# Editing a minibinder against a DUF2513 domain-containing protein

Target, a DUF2513 domain-containing protein: MELKPDLVRETLLAIEKTGFREKLNFKDLYDRLEESKHYDPDDVAYTLKKLIEGGLVFGSASDNLGYIAEELTFEGHEFLNNIRENSVWESTRNVISTVGGASLKVFGDVAKYFVKSKLREYGVITN

Starting binder: SKEMEKKIEAMRELVEDYVENNEDPTEVVRVLVSILKKQGYEEEAEYFEGISEEAKERLKKLNQ

The predicted pose of the binder on its target:
């Protein structure tokens, strides 16, 4: 299975809404995502698993412990913030779709590239 | 143009991070090449493809 950029962003947004020390079980996460769009449950489970493995989400994703999202990590907040702005999001999503998908690390690094490129274009940073 | 030169510099820095950390840059280079080719920068795309191939050969030797 491959990561779907829209689902990655929506899952991070859904977890961001969770209160401090709260836990979001799989049913609650899935129901929250389904408020806007239907998703294949396997895609949601896979996405959560990869977000936890990638260090963006505190939680569990195994048959033994179940699928539970607790909160975004520091890195998870930074990742989401880079793709919160629409121009960076659209650019990142479009090129990832054009090349047929990417790992979570590459997804994040491409988003960072677009942020940096935009800042250099506007003269906010030099070099 | 100056805008493209700044974008290419940012691309180079991104790929250099992969190489310096002994990480495979194949996926990220594929994305960067797609961007460059779409804008007509074929020579620059070939440059990054070459860096990617060199890095893959280096990683093969490290894993032996």
């Amino acid at each position: 299975m491959e990561l779907k950029p829209d689902l990655v962003r929506e899952t991070l947004l859904a977890i961001e809404k969770t209160g401090f020390r709260e836990k979001l079980n799989f049913k609650d996460l899935y129901d929250r995502l389904e408020e806007s769009k239907h998703y294949d449950p396997d895609d949601v489970a896979y996405t959560l698993k990869k977000l936890i493995e990638g260090g963006l989400v505190f939680g569990s994703a195994s048959d033994n412990l179940g699928y539970i999202a607790e909160e975004l990590t520091f890195e998870g907040h930074e990742f989401l913030n880079n793709i919160r702005e629409n121009s960076v999001w659209e650019s990142t999503r479009n090129v990832i779709s054009t090349v047929g998908g990417a790992s979570l690390k590459v997804f994040g690094d491409v988003a960072k590239y677009f942020v940096k490129s935009k800042l250099r274009e506007y003269g906010v940073i030099t070099n | 143009s100056k805008e493209m030169e700044k974008k290419i510099e940012a691309m180079r820095e991104l790929v250099e991070d992969y190489v310096e950390n002994n990480e495979d840059p194949t996926e990220v280079v594929r994305v960067l090449v797609s961007i460059l080719k779409k804008q007509g920068y074929e020579e620059e795309a070939e440059y990054f493809e070459g860096i990617s191939e060199e890095a893959k050969e280096r990683l093969k030797k490290l894993n032996q």

Every structure described here, and every gain, loss or lack of change in binding, was computed rather than measured.

## Candidate 1: E27N

Were the binder to take on E27N, the predicted result would be a large loss of binding. Glu27, in the binder's second helix, had hydrogen-bonded to both the backbone and side chain of target Ser103 and rested against target Val106. The edited binder could not be placed reliably. Asparagine is shorter and uncharged, and probably could not reproduce those bonds.

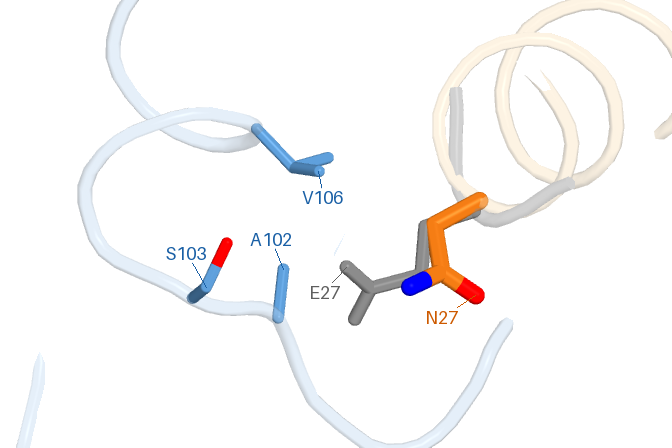
E27N near target Ala102, Ser103 and Val106, with the old side chain gray, the new one orange and target residues blue. Each close-up shows one of several predicted models, with close polar atoms joined by dashes; the text counts only contacts that most of the models share.

## Candidate 2: M11F

Under the M11F variant, interaction with the target was predicted to be disfavoured. Met11, in the binder's first helix, had lain against target Tyr113. With phenylalanine the binding mode became uncertain, perhaps because a rigid ring could not settle where a flexible chain had fitted.

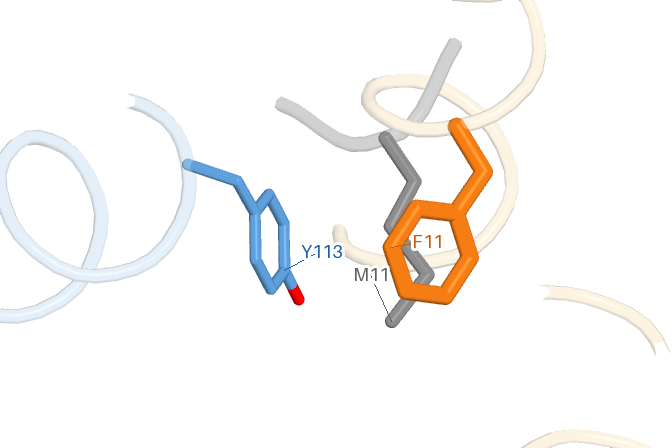
M11F beside target Tyr113.

## Candidate 3: E27T

Once E27T was in the sequence, computed affinity was lower, and no dependable complex emerged. Threonine can form hydrogen bonds, but like asparagine it lacks glutamate's reach and charge. Polarity alone seemed insufficient to engage target Ser103.

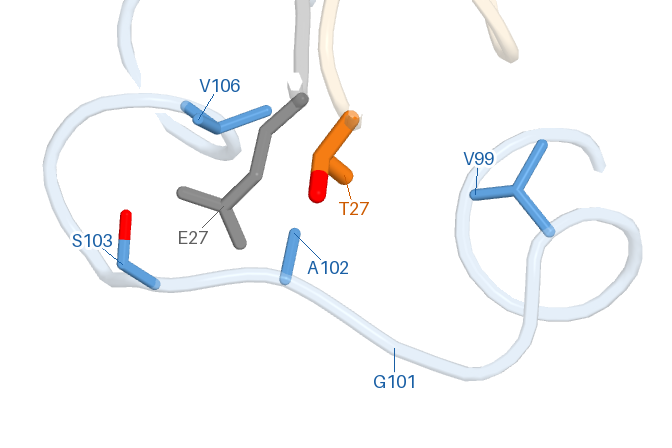
E27T among target Val99, Gly101, Ala102, Ser103 and Val106.

## Candidate 4: E13D+E23K

Adopting E13D+E23K brought a large predicted loss of binding. Binder Glu13, in the first helix, had formed salt bridges with target Lys116 and Arg120, while Glu23, in the binder's loop, had paired with target Lys105. One edit shortened an acid and the other reversed a charge. Either could have been responsible, and the resulting complex was too uncertain to interpret.

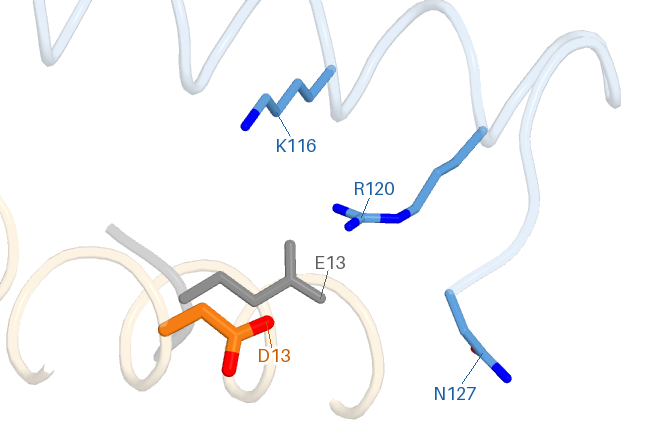
E13D with target Lys116, Arg120 and Asn127.

## Candidate 5: E3G

Under E3G, the modelled interaction was essentially unaffected. Glu3, early in the binder's first helix, had sat near the like charge of target Glu121, whereas glycine made no lasting contact. Either the repulsion was minor or its relief was offset by glycine's poor helix-forming tendency. The edit was not kept.

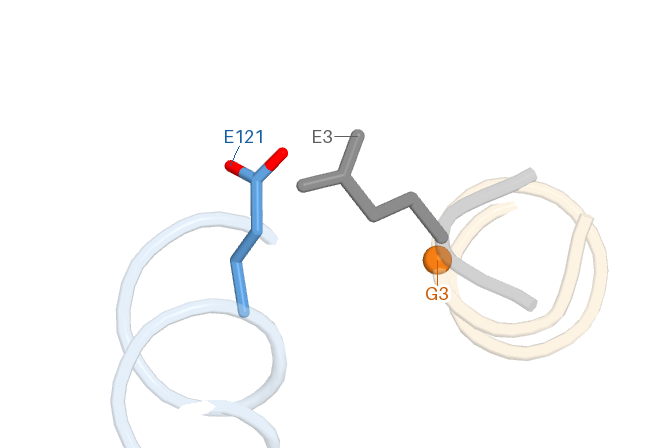
E3G near target Glu121.

## Candidate 6: E23M+R30T

With E23M+R30T in the sequence, predicted affinity was lower. The edits removed the binder's acidic partner for target Lys105 and its second-helix Arg30, which had hydrogen-bonded to the backbone of target Gly101. No trustworthy arrangement was found, and the cost could not be divided between the edits. The starting binder remained the parent sequence.

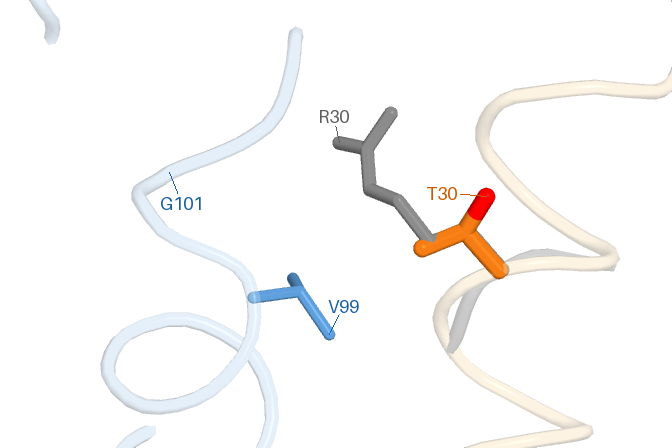
R30T with target Val99 and Gly101.

## Candidate 7: E16K+I35F

When the binder took on E16K+I35F, the result was a large predicted improvement in binding. Position 16, in the first helix, made no persistent contact as either residue. In the second helix, Ile35 had met target Val95, whereas Phe35 spread across target Asn94, Val95 and Thr98.

The binder also shifted. Its Lys6 gained a salt bridge to target Glu121, and its Lys7 reached target Ser91 and Phe114. In exchange, binder Met11, Glu13 and Val31 parted from target Tyr113, Lys116 and Val110, respectively. The ring's broader coverage of the target helix was a plausible cause of the gain, but neither edit was tested alone. Both entered the parent sequence.

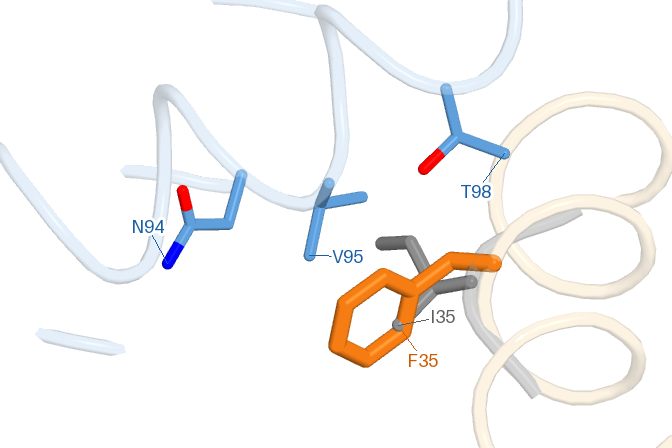
I35F against target Asn94, Val95 and Thr98, with the old binder laid onto the new pose.

## Candidate 8: K6N+E23H

Under K6N+E23H, interaction was computed to be disfavoured. Binder Lys6, in the first helix, and Glu23 had formed salt bridges with target Glu121 and Lys105, respectively. Asn6 only grazed target Ser117, and His23 found no stable partner. Losing one or both charge pairs probably outweighed a new contact between binder Ser34 and target Val99.

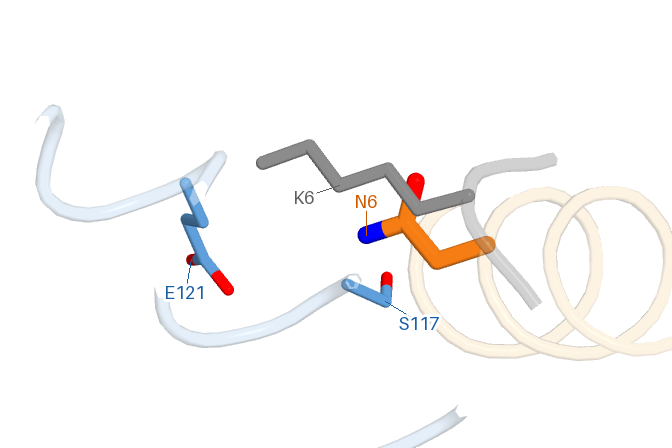
K6N with target Ser117 and Glu121.

## Candidate 9: S34T+K38N

Once S34T+K38N was in place, predicted affinity was about the same. In the binder's second helix, Ser34 had only brushed target Thr98 and Val99, while threonine, with its extra methyl group, settled against Val99. Binder Asn38 lay against target Thr98, as lysine had. Binder Val31 lost touch with target Val95, so the changes may have cancelled. Neither edit was retained.

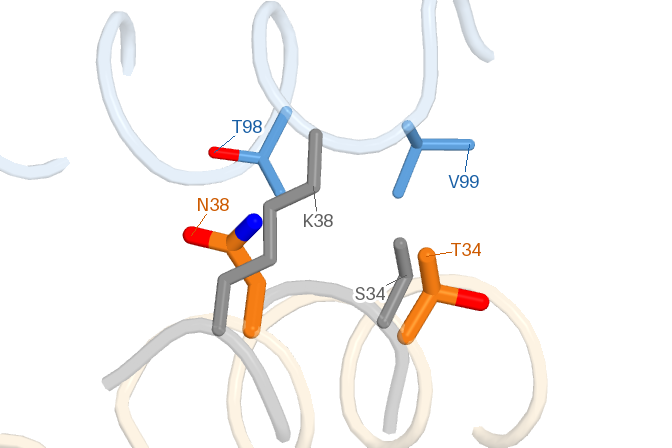
S34T+K38N beside target Thr98 and Val99.

## Candidate 10: A10K

Were the binder to acquire A10K, the expected result would be a severe loss of binding. Ala10, in the first helix, had tucked its methyl group against target Phe114. With lysine, the binder had no well-defined position on the target, suggesting that this close approach could not accommodate a long, charged chain.

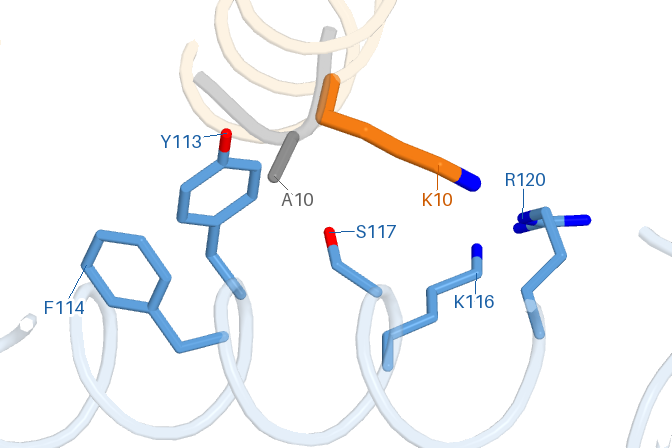
A10K among target Tyr113, Phe114, Lys116, Ser117 and Arg120.

## Candidate 11: L14V

Under L14V, the predicted interaction was strongly disfavoured. Leu14, in the binder's first helix, had nestled among target Asp109, Val110 and Tyr113. The shorter valine no longer reached Val110. Binder Met11 and Val31 also separated from target Phe114 and Val95, respectively, although binder Ser34 gained target Val99. Leucine's extra length apparently helped seat the hydrophobic face, and valine's weaker preference for helices may have added to the cost.

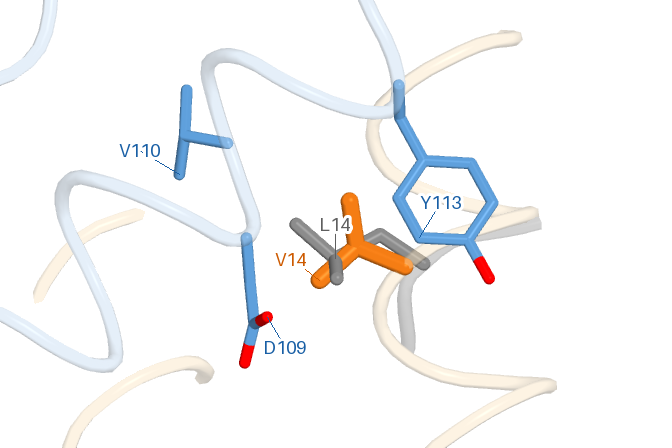
L14V with target Asp109, Val110 and Tyr113.

## Candidate 12: D17W+E27L

With D17W+E27L present, computed affinity was far lower. Binder Asp17, in the first helix, had touched and hydrogen-bonded to target Tyr113, while binder Glu27 had held target Ser103. Neither hydrophobic replacement could accept hydrogen bonds as a carboxylate does, and the complex was left unresolved. This agreed with the earlier losses at position 27, although tryptophan's share was unknown.

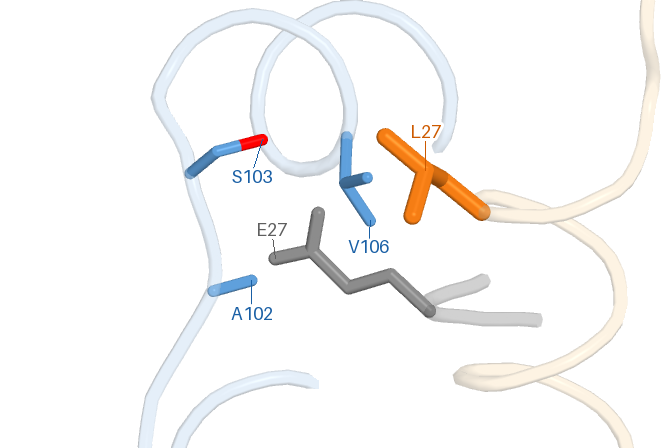
E27L near target Ala102, Ser103 and Val106.

## Candidate 13: K7I+R30K

Taking on K7I+R30K produced no appreciable change in predicted binding. In the binder's first helix, Ile7 kept the contact with target Phe114 but gave up the hydrogen bond to target Ser91. Binder position 30 only skimmed target Val99 as either residue. Elsewhere, binder Lys6 leaned on target Glu121, binder Met11 met target Val95, and binder Ser34 bonded to the backbone of target Thr98. These additions brought no net benefit, and the parent sequence stood.

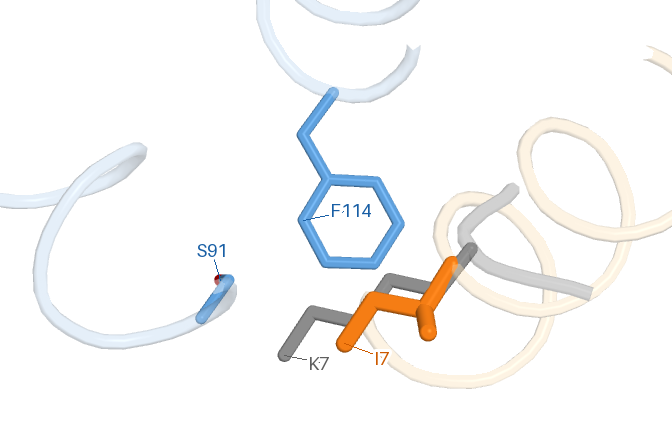
K7I with target Ser91 and Phe114.

## Candidate 14: S34T

Under S34T alone, interaction was predicted to be largely unaffected. Binder Thr34 again met target Val99, and binder Met11 replaced Val31 as a partner for target Val95. Binder Lys7 moved its hydrogen bond from target Ser91 to Asn94, while binder Tyr18 left target Lys105. The added methyl group seemed merely to redistribute contacts, and the edit was not carried forward.

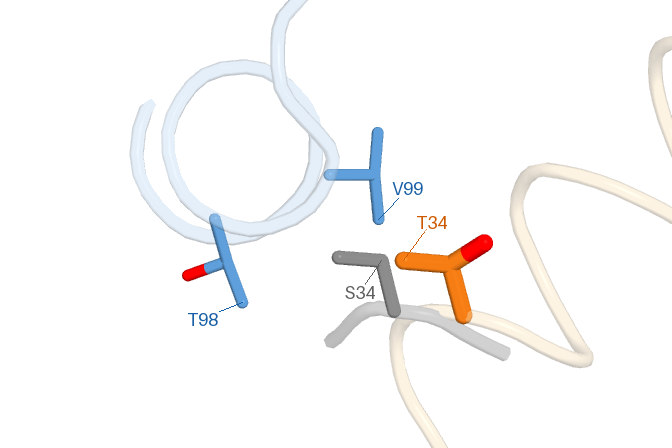
S34T beside target Thr98 and Val99.

## Candidate 15: K7E

Once K7E was in the sequence, predicted affinity was higher. Despite the reversed charge, binder Glu7 did what lysine had done, hydrogen-bonding to target Ser91 and lying against target Phe114. Nearby, binder Glu3 gained a salt bridge to target Lys118.

Binder Lys6 and Ser34 also gained contacts with target Glu121 and Thr98, but these had appeared with the neutral K7I+R30K too. The new salt bridge, together with the preserved bond to Ser91, was therefore the likelier explanation. K7E joined the parent sequence.

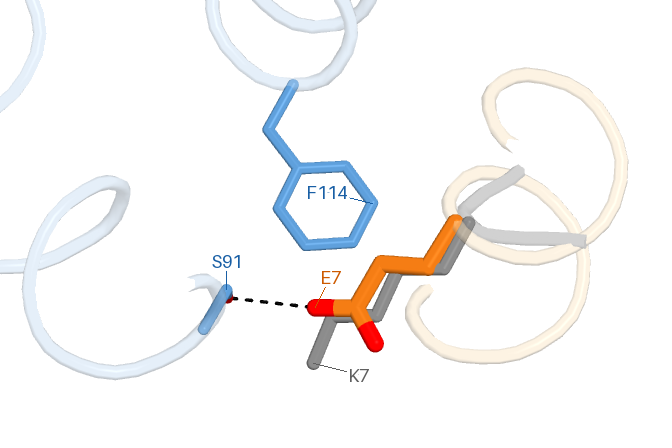
K7E with target Ser91 and Phe114.

## Candidate 16: L14W+E23D

Were the binder to adopt L14W+E23D, the computed result would be a large loss of binding. No credible placement was obtained. Tryptophan may have been too bulky for leucine's seat among target Asp109, Val110 and Tyr113, and aspartate too short to pair with target Lys105. This candidate alone could not distinguish the two effects.

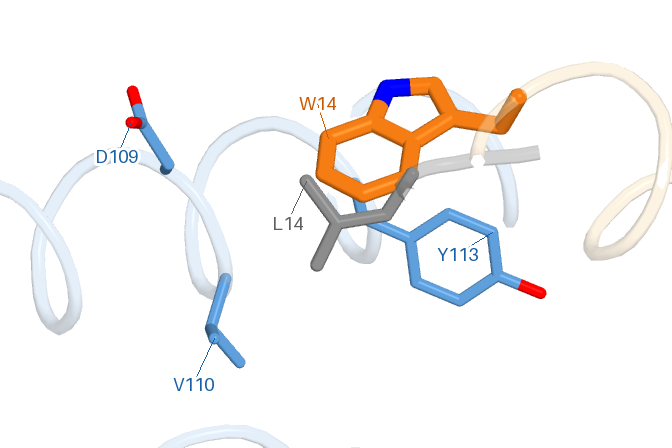
L14W among target Asp109, Val110 and Tyr113.

## Candidate 17: L32Q

Under L32Q, the modelled interaction was disfavoured. Leu32, in the binder's second helix, had made only glancing contact with target Val95 and Val110. Glutamine made none that persisted, while binder Met11 gained target Val95. These small changes did not explain the loss; leucine may have supported the packing between the binder's own helices.

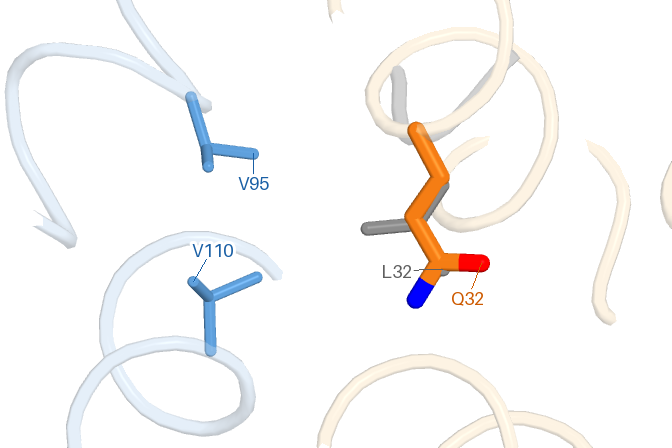
L32Q near target Val95 and Val110.

## Candidate 18: E23S

With E23S in the sequence, expected affinity was much lower. The small, neutral serine left the binder's loop without its salt bridge to target Lys105. Farther away, binder Val31 lost target Val95, and binder Ser34 lost its hydrogen bonds to target Thr98. The charge pair may thus have helped hold the second helix in position.

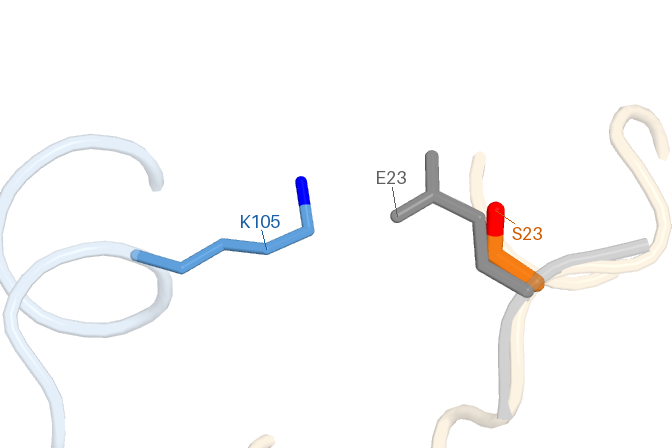
E23S beside target Lys105.

## Candidate 19: E23D

When the binder took on E23D alone, the result was a large predicted loss of binding, and its placement became unreliable. Aspartate kept the charge but was one methylene shorter, which suggested that pairing with target Lys105 depended on reach as well. This edit could by itself have accounted for the loss with L14W+E23D, leaving tryptophan's effect undetermined.

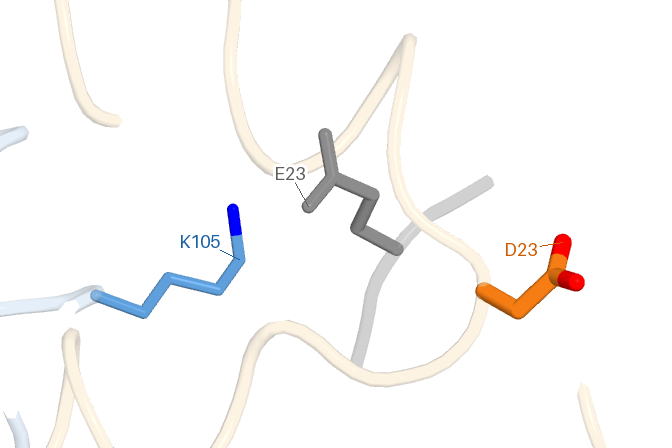
E23D beside target Lys105, with the variant laid onto the earlier design's pose.

## The resulting binder

The best design was candidate 15, which carried K7E+E16K+I35F and was predicted to bind far better than the starting binder, through a confidently modelled interface.

Final sequence: SKEMEKEIEAMRELVKDYVENNEDPTEVVRVLVSFLKKQGYEEEAEYFEGISEEAKERLKKLNQ

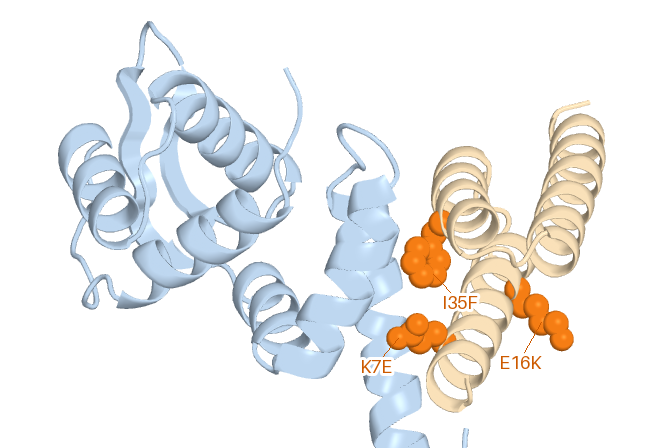
The whole final complex, with the target pale blue, the binder pale orange and the side chains changed by K7E+E16K+I35F as orange spheres.

## What the predictions favoured

The predictions favoured a closely fitted hydrophobic centre. On the binder's first helix, this meant a small Ala10 and a flexible Met11 beside target Phe114, and Leu14 reaching target Val110. On the second, Val28 and Val31 covered target Val106, and Phe35 spanned target Asn94, Val95 and Thr98, although its benefit was seen only together with Lys16. Binder position 32 fared better as leucine than as glutamine.

Around that centre, long acidic side chains were preferred: binder Glu23 for target Lys105, Glu27 for target Ser103, and Glu7 by target Ser91 and Phe114. Binder Lys6, Glu13, Asp17 and Tyr18 supplied further polar links, to target Glu121, Arg120, Tyr113 and Asp109 respectively, though none was edited alone. The changes to avoid were shortening or neutralising Glu23 or Glu27, trimming Leu14, and placing lysine at position 10 or, at least in the starting binder, phenylalanine at 11. Binder positions 30, 34 and 38 tolerated the modest polar exchanges R30K, S34T and K38N, without any predicted gain in binding.